The binder covered a patch of RimI, the ribosomal protein S18 acetylase of Salinibacterium, where several strands meet helices and loops. The patch included a glycine-containing loop leading into a helix, a neighbouring helix with exposed aromatic side chains, and scattered charged residues.

Target sequence: MSTTADTSPASTFRLRPAVEADSSCVFSLLQQLEGYSPEQEAFDKNFAFLLQDEATTLFLVGADLDGTVVGYALTTITPLLHVNGSSAQLQELAVDVTRQGEGIGTALIEEVERLCREREVRQLTVPSRRSADFYERIGYRSTADFLKRTLYS

Starting minibinder, 91 residues: GLEALKKKLLELFRALVQSQKISPELAEKQTAKMKRKLDAVKTAEELKRVAIDVEFDFGGGIAGEPSGFTPEQMKELEELMRQVMAEMAAQ

This is the structural model for those sequences.
Amino acid sequence: MSTTADTSPASTFRLRPAVEADSSCVFSLLQQLEGYSPEQEAFDKNFAFLLQDEATTLFLVGADLDGTVVGYALTTITPLLHVNGSSAQLQELAVDVTRQGEGIGTALIEEVERLCREREVRQLTVPSRRSADFYERIGYRSTADFLKRTLYS
Amino acid sequence: GLEALKKKLLELFRALVQSQKISPELAEKQTAKMKRKLDAVKTAEELKRVAIDVEFDFGGGIAGEPSGFTPEQMKELEELMRQVMAEMAAQ
């Protein structure tokens, strides 16, 4: 009964913090995202760092009832001067392509929001939107474009 | 009405699943599961939740990168949510 998904009588998955044993499943989920080719050695370094950096990272997985990881959400938390507190940003969200539509992504986001509120985080940003209209209907406000310059490739 | 909106969401879901690199058998299994979920939906509020689930499960990804939806699919989901919210307000 630690999360909304965990208290559902019909839940086919549950949420928990990521652990070291989740590395291969998370790597596989990242590979499923169109246009991404994670490199194993670099992935392993970052995965280990993110697991240890609990002050600045919320790293959640969704696991099915047999313990198989079927989704994850990676959120970073950073103090920002103008926020007068901490700001969280959802960096990565992936759901196994064979489990999409079950609400795993929604449950992960809701748990991120709950944990952010517990830590008194002042805002959660989600920069992976092409149109704000959908998100505005569910409580987000569009504030700016997200711009990227590739420095190394 | 609600049943027409459920049909629209199912057809969007079918298109999204078909765009994934999975077998036709798995794609049909996922679509059938969504149909059973939608058949149990009785209110526009419940349908709103299913639309949110589709958005977050398919539309997530990497911060600052394009979503998993095509521009046309994004517009379809936005229009569907608009219509669902209008249905809720009419109640």

All structures and binding effects described here were predicted by computation, and none was measured. Each mutant was made from the working design, the best one up to that point, and compared with it.

The first mutant was K21E+I52L. Binder Lys21, in a loop, grazed target Glu34, while Ile52 on binder helix 3 rested against target Ile138. With both replacements present, the binder's hold was predicted to stay about the same. Glu21 found no lasting partner, Leu52 touched target Phe134 as well as Ile138, and binder Arg82 lost its salt bridge to target Asp133. Small gains and losses may have cancelled, and neither replacement was kept.

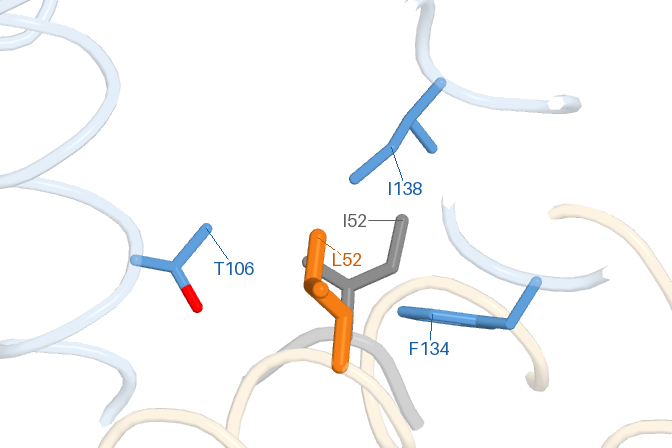
I52L, with the old side chain in gray, the new one in orange, and target Thr106, Phe134 and Ile138 in blue. Throughout, dashed lines are the polar contacts of just the one model drawn; the description keeps to bonds found in a majority of the models.

S67Q replaced a binder loop serine that lightly brushed target Arg130. Predicted affinity went up, and this mutant became the working design. Gln67 lay against target Leu33. Binder Gln30 gained hydrogen bonds to the backbone of target Thr98 and Gln100, while the binder loop traded backbone bonds with target Gln91 and Leu93 for one with Ser128. The longer side chain may have helped by reseating the loop.

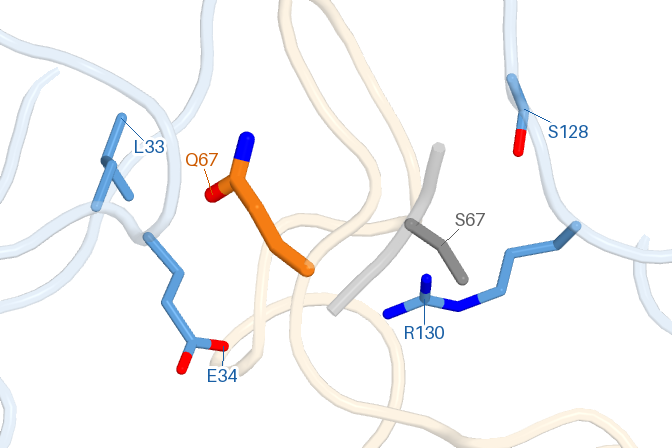
S67Q beside target Leu33, Glu34, Ser128 and Arg130.

In A51I+E78N, the old Ala51 on binder helix 3 scarcely reached target Phe134. Glu78 on binder helix 4 hydrogen-bonded to target Ser131 but sat near the likewise negative Asp133. The pair strengthened modelled binding and was carried forward. Ile51 pressed against target Phe134, and Asn78 hydrogen-bonded to that residue's backbone and to Arg137. Better cover for the ring and relief of charge repulsion were both plausible causes, but could not be separated.

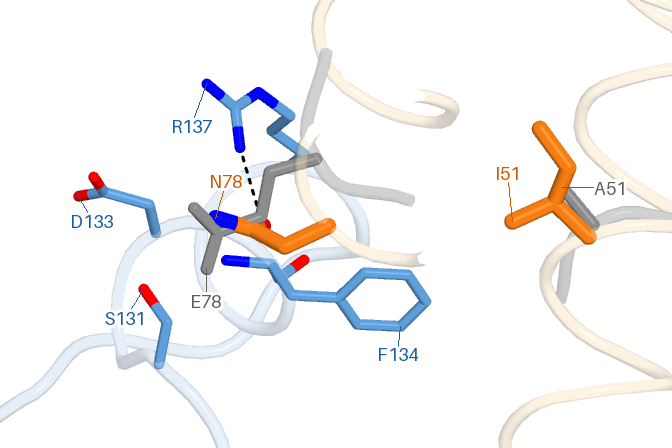
A51I+E78N with target Ser131, Asp133, Phe134 and Arg137.

Q67S restored serine to the binder loop, where Gln67 now only skimmed target Gln32 and Glu34. Judged against the working design, its predicted hold was looser, so glutamine stayed. Ser67 hardly met target Arg130, and the binder shifted, losing the contact of its Ile51 with target Phe134 and the salt bridge from its Glu55 to target Arg130. Glutamine thus seemed to matter more for how the binder sat than for its own contacts.

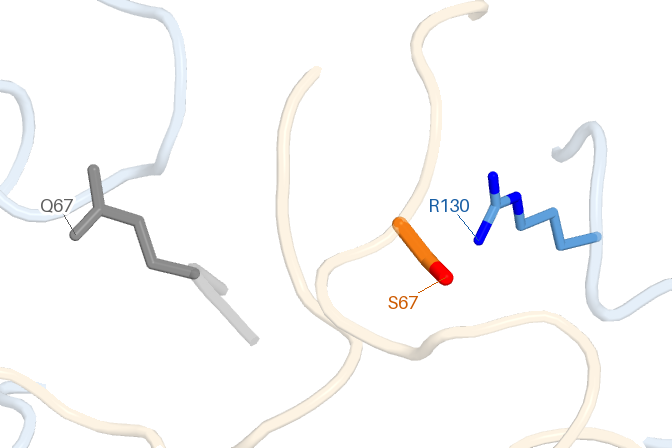
Q67S near target Arg130, with the old binder laid onto the new pose.

G64P replaced a binder loop glycine in faint contact with target Glu34, Tyr36 and Arg129. With proline present, the hold was expected to remain much as it was, and the replacement was not adopted. Pro64 nestled against target Leu30, Leu33, Glu92 and Ala94, but hydrogen bonds from binder Glu55 to target Tyr135 and from binder Glu65 to target Glu34 disappeared, perhaps offsetting the new packing.

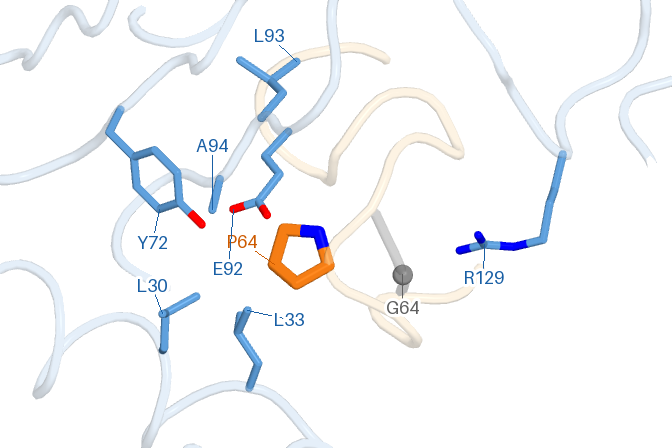
G64P among target Leu30, Leu33, Glu92 and Ala94.

D53Y altered binder helix 3, where Asp53 lay on target Gly103 and hydrogen-bonded to Thr106. Computed affinity fell steeply, and the mutant was discarded. Tyr53 touched target Glu102, Gly103 and Thr106 but lacked the hydrogen bond. Binder Lys37 also lost its bond to target Gly101, and binder Arg49 its salt bridge to target Glu110. The ring was probably too bulky for so close an approach to the target backbone.

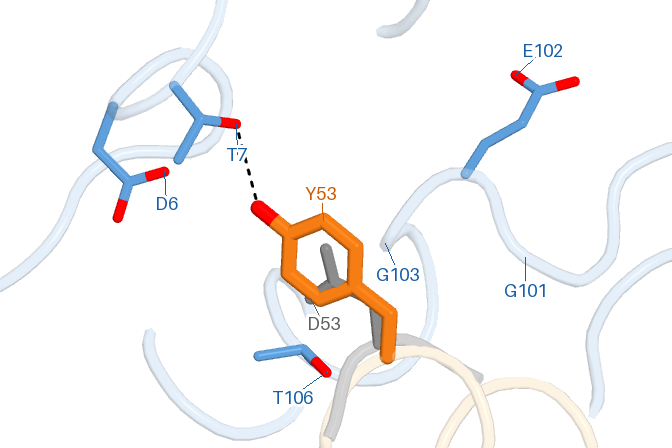
D53Y with target Gly101, Glu102, Gly103 and Thr106.

L26Y+F58Y changed Leu26 on binder helix 2, which just reached target Thr98, and Phe58 on binder helix 3, which leaned on target Gln100. The pair greatly weakened predicted binding and was dropped. Each tyrosine packed against the same partner as before and added a hydrogen bond to it, so the contacts did not explain the loss. In general, a new hydrogen bond need not repay the cost of taking a polar group out of water.

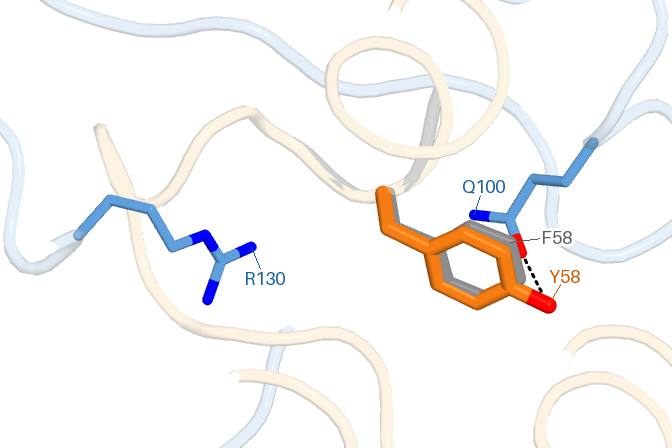
F58Y beside target Gln100 and Arg130.

A63L enlarged a binder loop alanine that sat against target Glu92. Relative to the working design, the modelled hold was neither firmer nor looser, and alanine remained. Leu63 additionally reached target Leu33, while hydrogen bonds from binder Glu65 to target Glu34 and from binder Asn78 to target Arg137 were lost. There appeared to be room for leucine, but no net benefit.

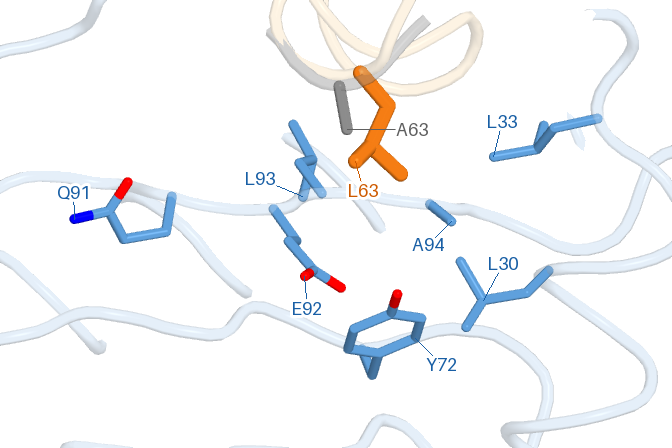
A63L among target Leu30, Leu33, Gln91 and Glu92.

L77I changed a leucine on binder helix 4 that grazed target Phe134. With isoleucine in place, the predicted hold stayed level, and the working design stood. Ile77 met the ring more fully, though binder Glu65 lost its backbone bond to target Glu34. The two hydrophobic side chains seemed roughly interchangeable here.

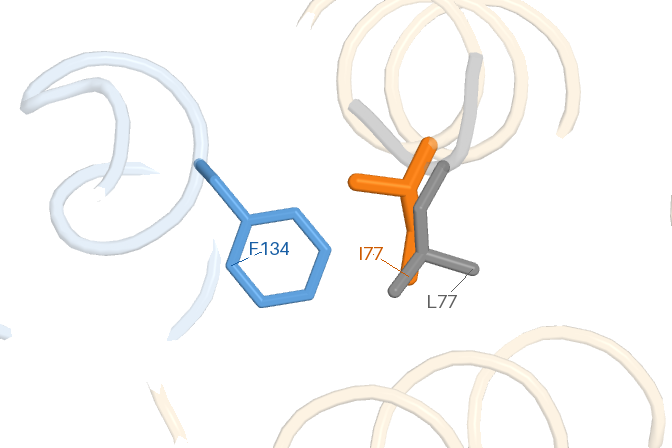
L77I next to target Phe134.

R49K+A63F involved Arg49 on binder helix 3, salt-bridged to target Glu110, and binder Ala63, resting on target Glu92. Predicted affinity went down, and the pair was set aside. Lys49 made no stable contact, Phe63 lay against target Gln91 and Glu92, and binder Asp57 lost contacts with target Gly103 and Ile104. Lysine kept the charge but may have lacked arginine's reach, although the new ring could also have been responsible.

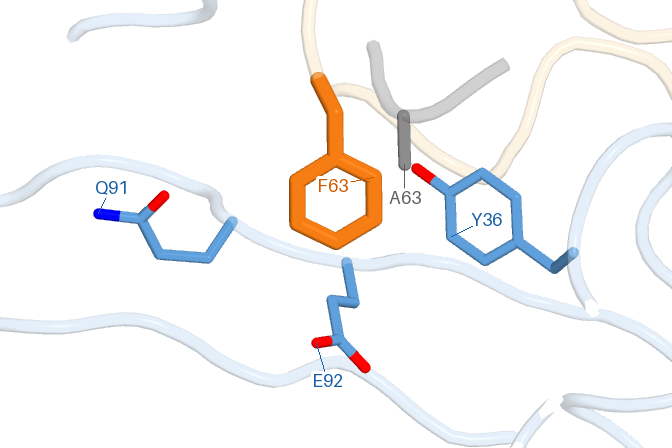
A63F with target Tyr36, Gln91 and Glu92, the old binder superimposed on the new pose.

R49K+D53N again replaced the binder's partner for target Glu110, along with the aspartate that met target Gly103 and Thr106. It sharply weakened computed binding and was not kept. Lys49 was again unengaged, whereas Asn53 preserved both the packing and the hydrogen bond. Since the loss exceeded that of the previous mutant, the aspartate's charge may have mattered. It sat near the start of a target helix, where backbone NH groups tend to favor an anion.

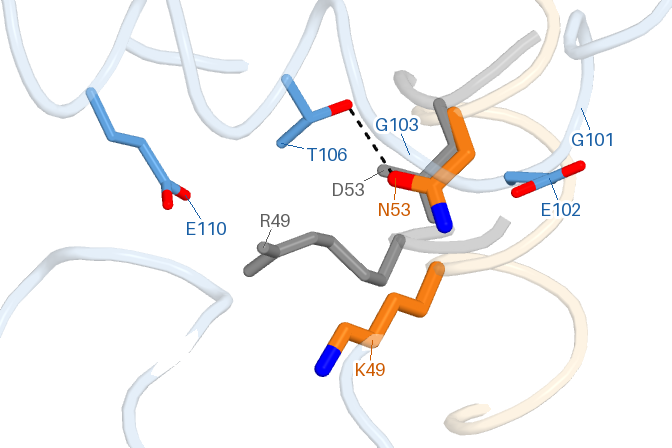
R49K+D53N with target Gly103, Thr106 and Glu110.

R49H+E65Y changed the same arginine and Glu65 in the binder loop, which had a backbone bond to target Glu34 and a salt bridge to Arg130. Compared with the working design, the expected hold was looser, and neither replacement was retained. Tyr65 exchanged those polar links for packing against target Leu30, Leu33 and Glu92, while His49 found no steady partner. The loss of either salt bridge could have contributed.

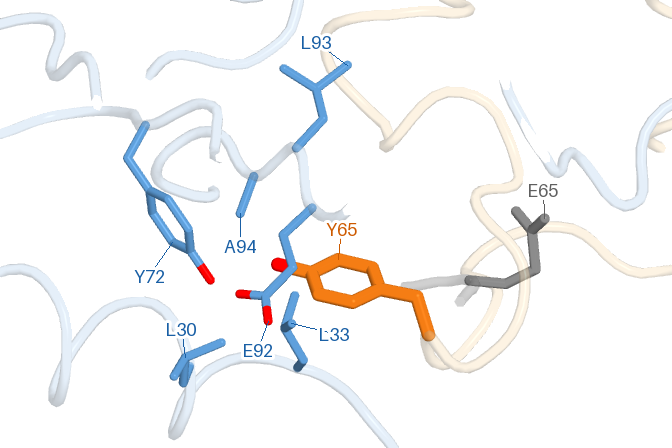
E65Y among target Leu30, Leu33 and Glu92, with the old binder overlaid on the new pose.

In E55F+G64P, the old Glu55 on binder helix 3 touched target Phe134, formed a salt bridge with Arg130 and hydrogen-bonded to Tyr135. Binder Gly64 only brushed target Glu34, Tyr36 and Arg129. With both replacements present, the hold was predicted to tighten, and this became the working design. Phe55 settled against target Ser131, Phe134 and Tyr135, and Pro64 against target Leu30, Leu33 and Tyr36. Because G64P alone had been neutral, the gain probably came from Phe55, alone or in concert with the proline. An aromatic ring plausibly suited this aromatic patch better than a carboxylate did.

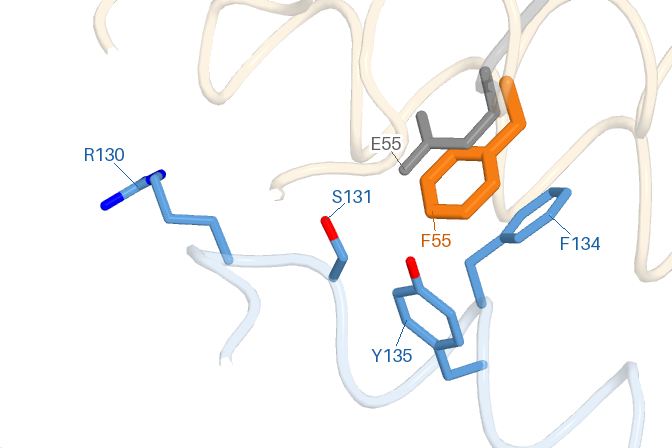
E55F with target Arg130, Ser131, Phe134 and Tyr135.

I51L+N78E changed binder Ile51 and Asn78, both lying against target Phe134, with the asparagine also bonded to its backbone. Modelled affinity declined, so the working design was unchanged. Leu51 barely reached the ring. Glu78 still touched it, but lost the hydrogen bond and brought negative charge back beside target Asp133. This fitted the earlier reading of packing and repulsion, again without separating them.

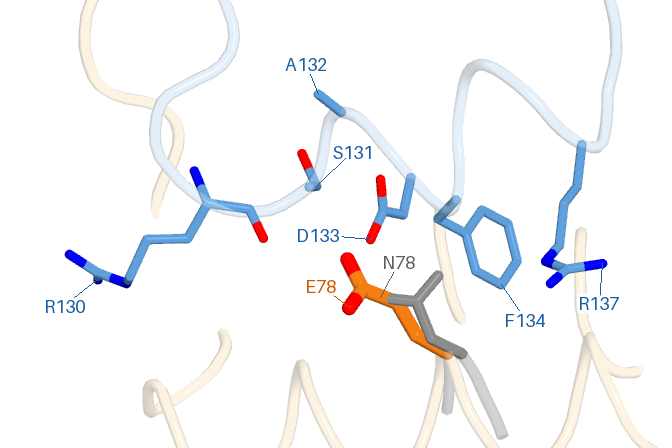
N78E beside target Ser131, Asp133, Phe134 and Arg137.

I52F+F56R altered binder helix 3. Ile52 touched target Ile138 and bonded through its backbone to Thr106, while binder Phe56 sat among target Leu93, Gly105, Thr106, Ile109, Tyr135 and Ile138. The pair severely weakened predicted binding and was rejected. The binder shifted, with its Phe52 against target Thr106 and Ile138, and its Arg56 out of contact with target Leu93, Tyr135 and Ile138. A charge in this largely hydrophobic pocket was the likely problem, though the bulk of Phe52 may have added to it.

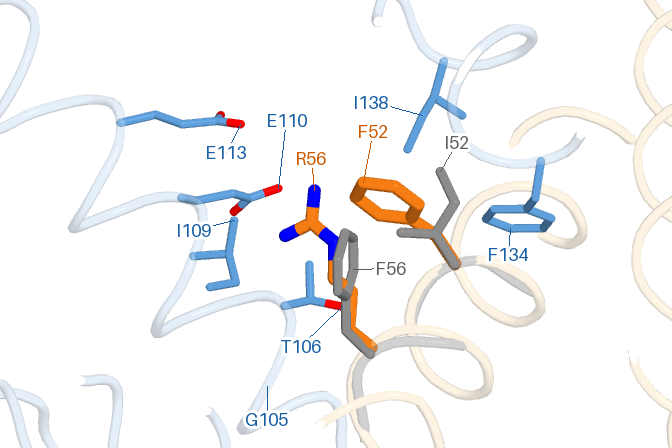
I52F+F56R with target Gly105, Thr106, Ile109 and Ile138.

D53P+L77G replaced binder Asp53, which lay on target Gly103 and bonded to Thr106 through side chain and backbone, and binder Leu77, now resting on target Phe134. Against the working design, the computed hold was far looser, and the mutant was discarded. Pro53 kept only the contact with target Gly103, Gly77 had no lasting contact, and binder Arg49 lost its salt bridge. Proline and glycine both tend to destabilize helices, which may have compounded these losses.

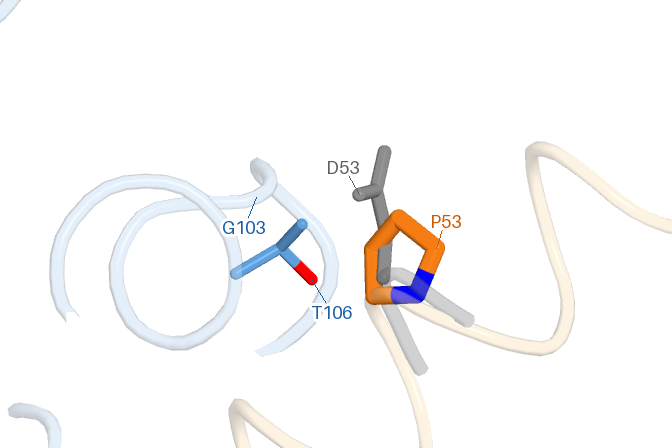
D53P next to target Gly103 and Thr106.

R49K+F56M changed the binder arginine paired with target Glu110 and the phenylalanine filling the hydrophobic pocket. With these present, the hold was predicted to loosen, and they were not carried forward. Lys49 again formed no bridge, and Met56 reached only target Gly105 and Thr106. Methionine seemed to fill the pocket less well than a ring, although its share of the loss was uncertain.

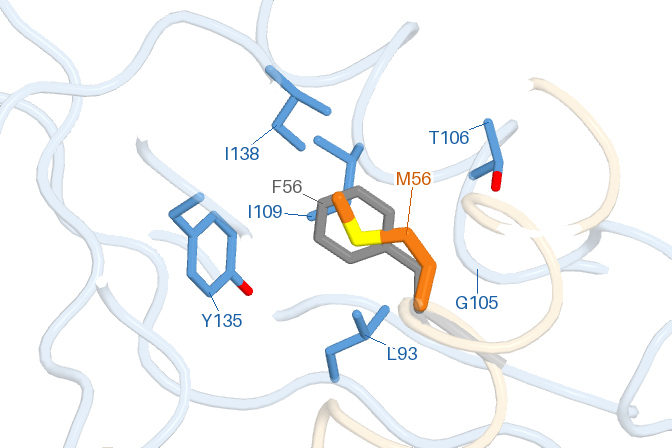
F56M among target Leu93, Gly105, Thr106, Ile109, Tyr135 and Ile138.

The best design overall carried A51I+E55F+G64P+S67Q+E78N. It was predicted to bind far better than the starting design, and its interface was modelled with confidence.

Final sequence: GLEALKKKLLELFRALVQSQKISPELAEKQTAKMKRKLDAVKTAEELKRVIIDVFFDFGGGIAPEPQGFTPEQMKELNELMRQVMAEMAAQ

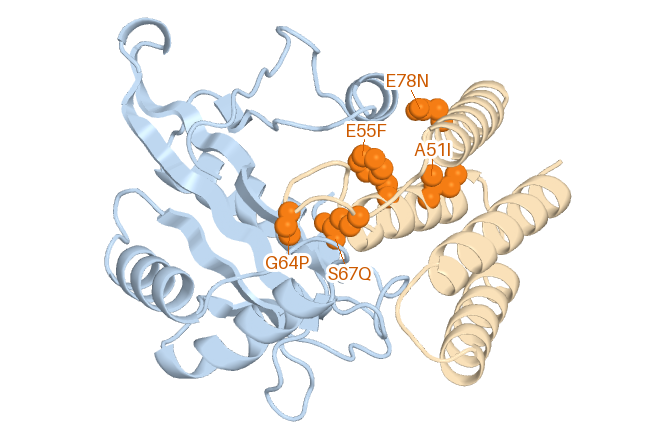
The final complex, with the target in pale blue, the binder in pale orange, and side chains that differ from the start as orange spheres.

For this target, the predictions favored an interface built on binder helix 3: an aromatic Phe56 in the pocket by target Ile109, Tyr135 and Ile138, a small, negative Asp53 beside target Gly103 and Thr106, and a long, positive Arg49 reaching target Glu110. The evidence for binder positions 49 and 56 came only from paired replacements. Binder Asp57, bonded to the target backbone from Gly101 to Gly105, looked central but was never varied.

Around target Phe134, the predictions favored hydrophobic cover from binder Ile51 and Phe55, with a neutral, polar Asn78. In the binder loop they preferred glutamine to serine at 67 and accepted proline at 64, while extra packing at 63 or 64 alone brought no gain. They disfavored designs with bulk or lost charge at binder position 53, no ring at 56, a shorter side chain at 49, tyrosines at both 26 and 58, an acid facing target Asp133, or helix-breaking residues in the contact helices.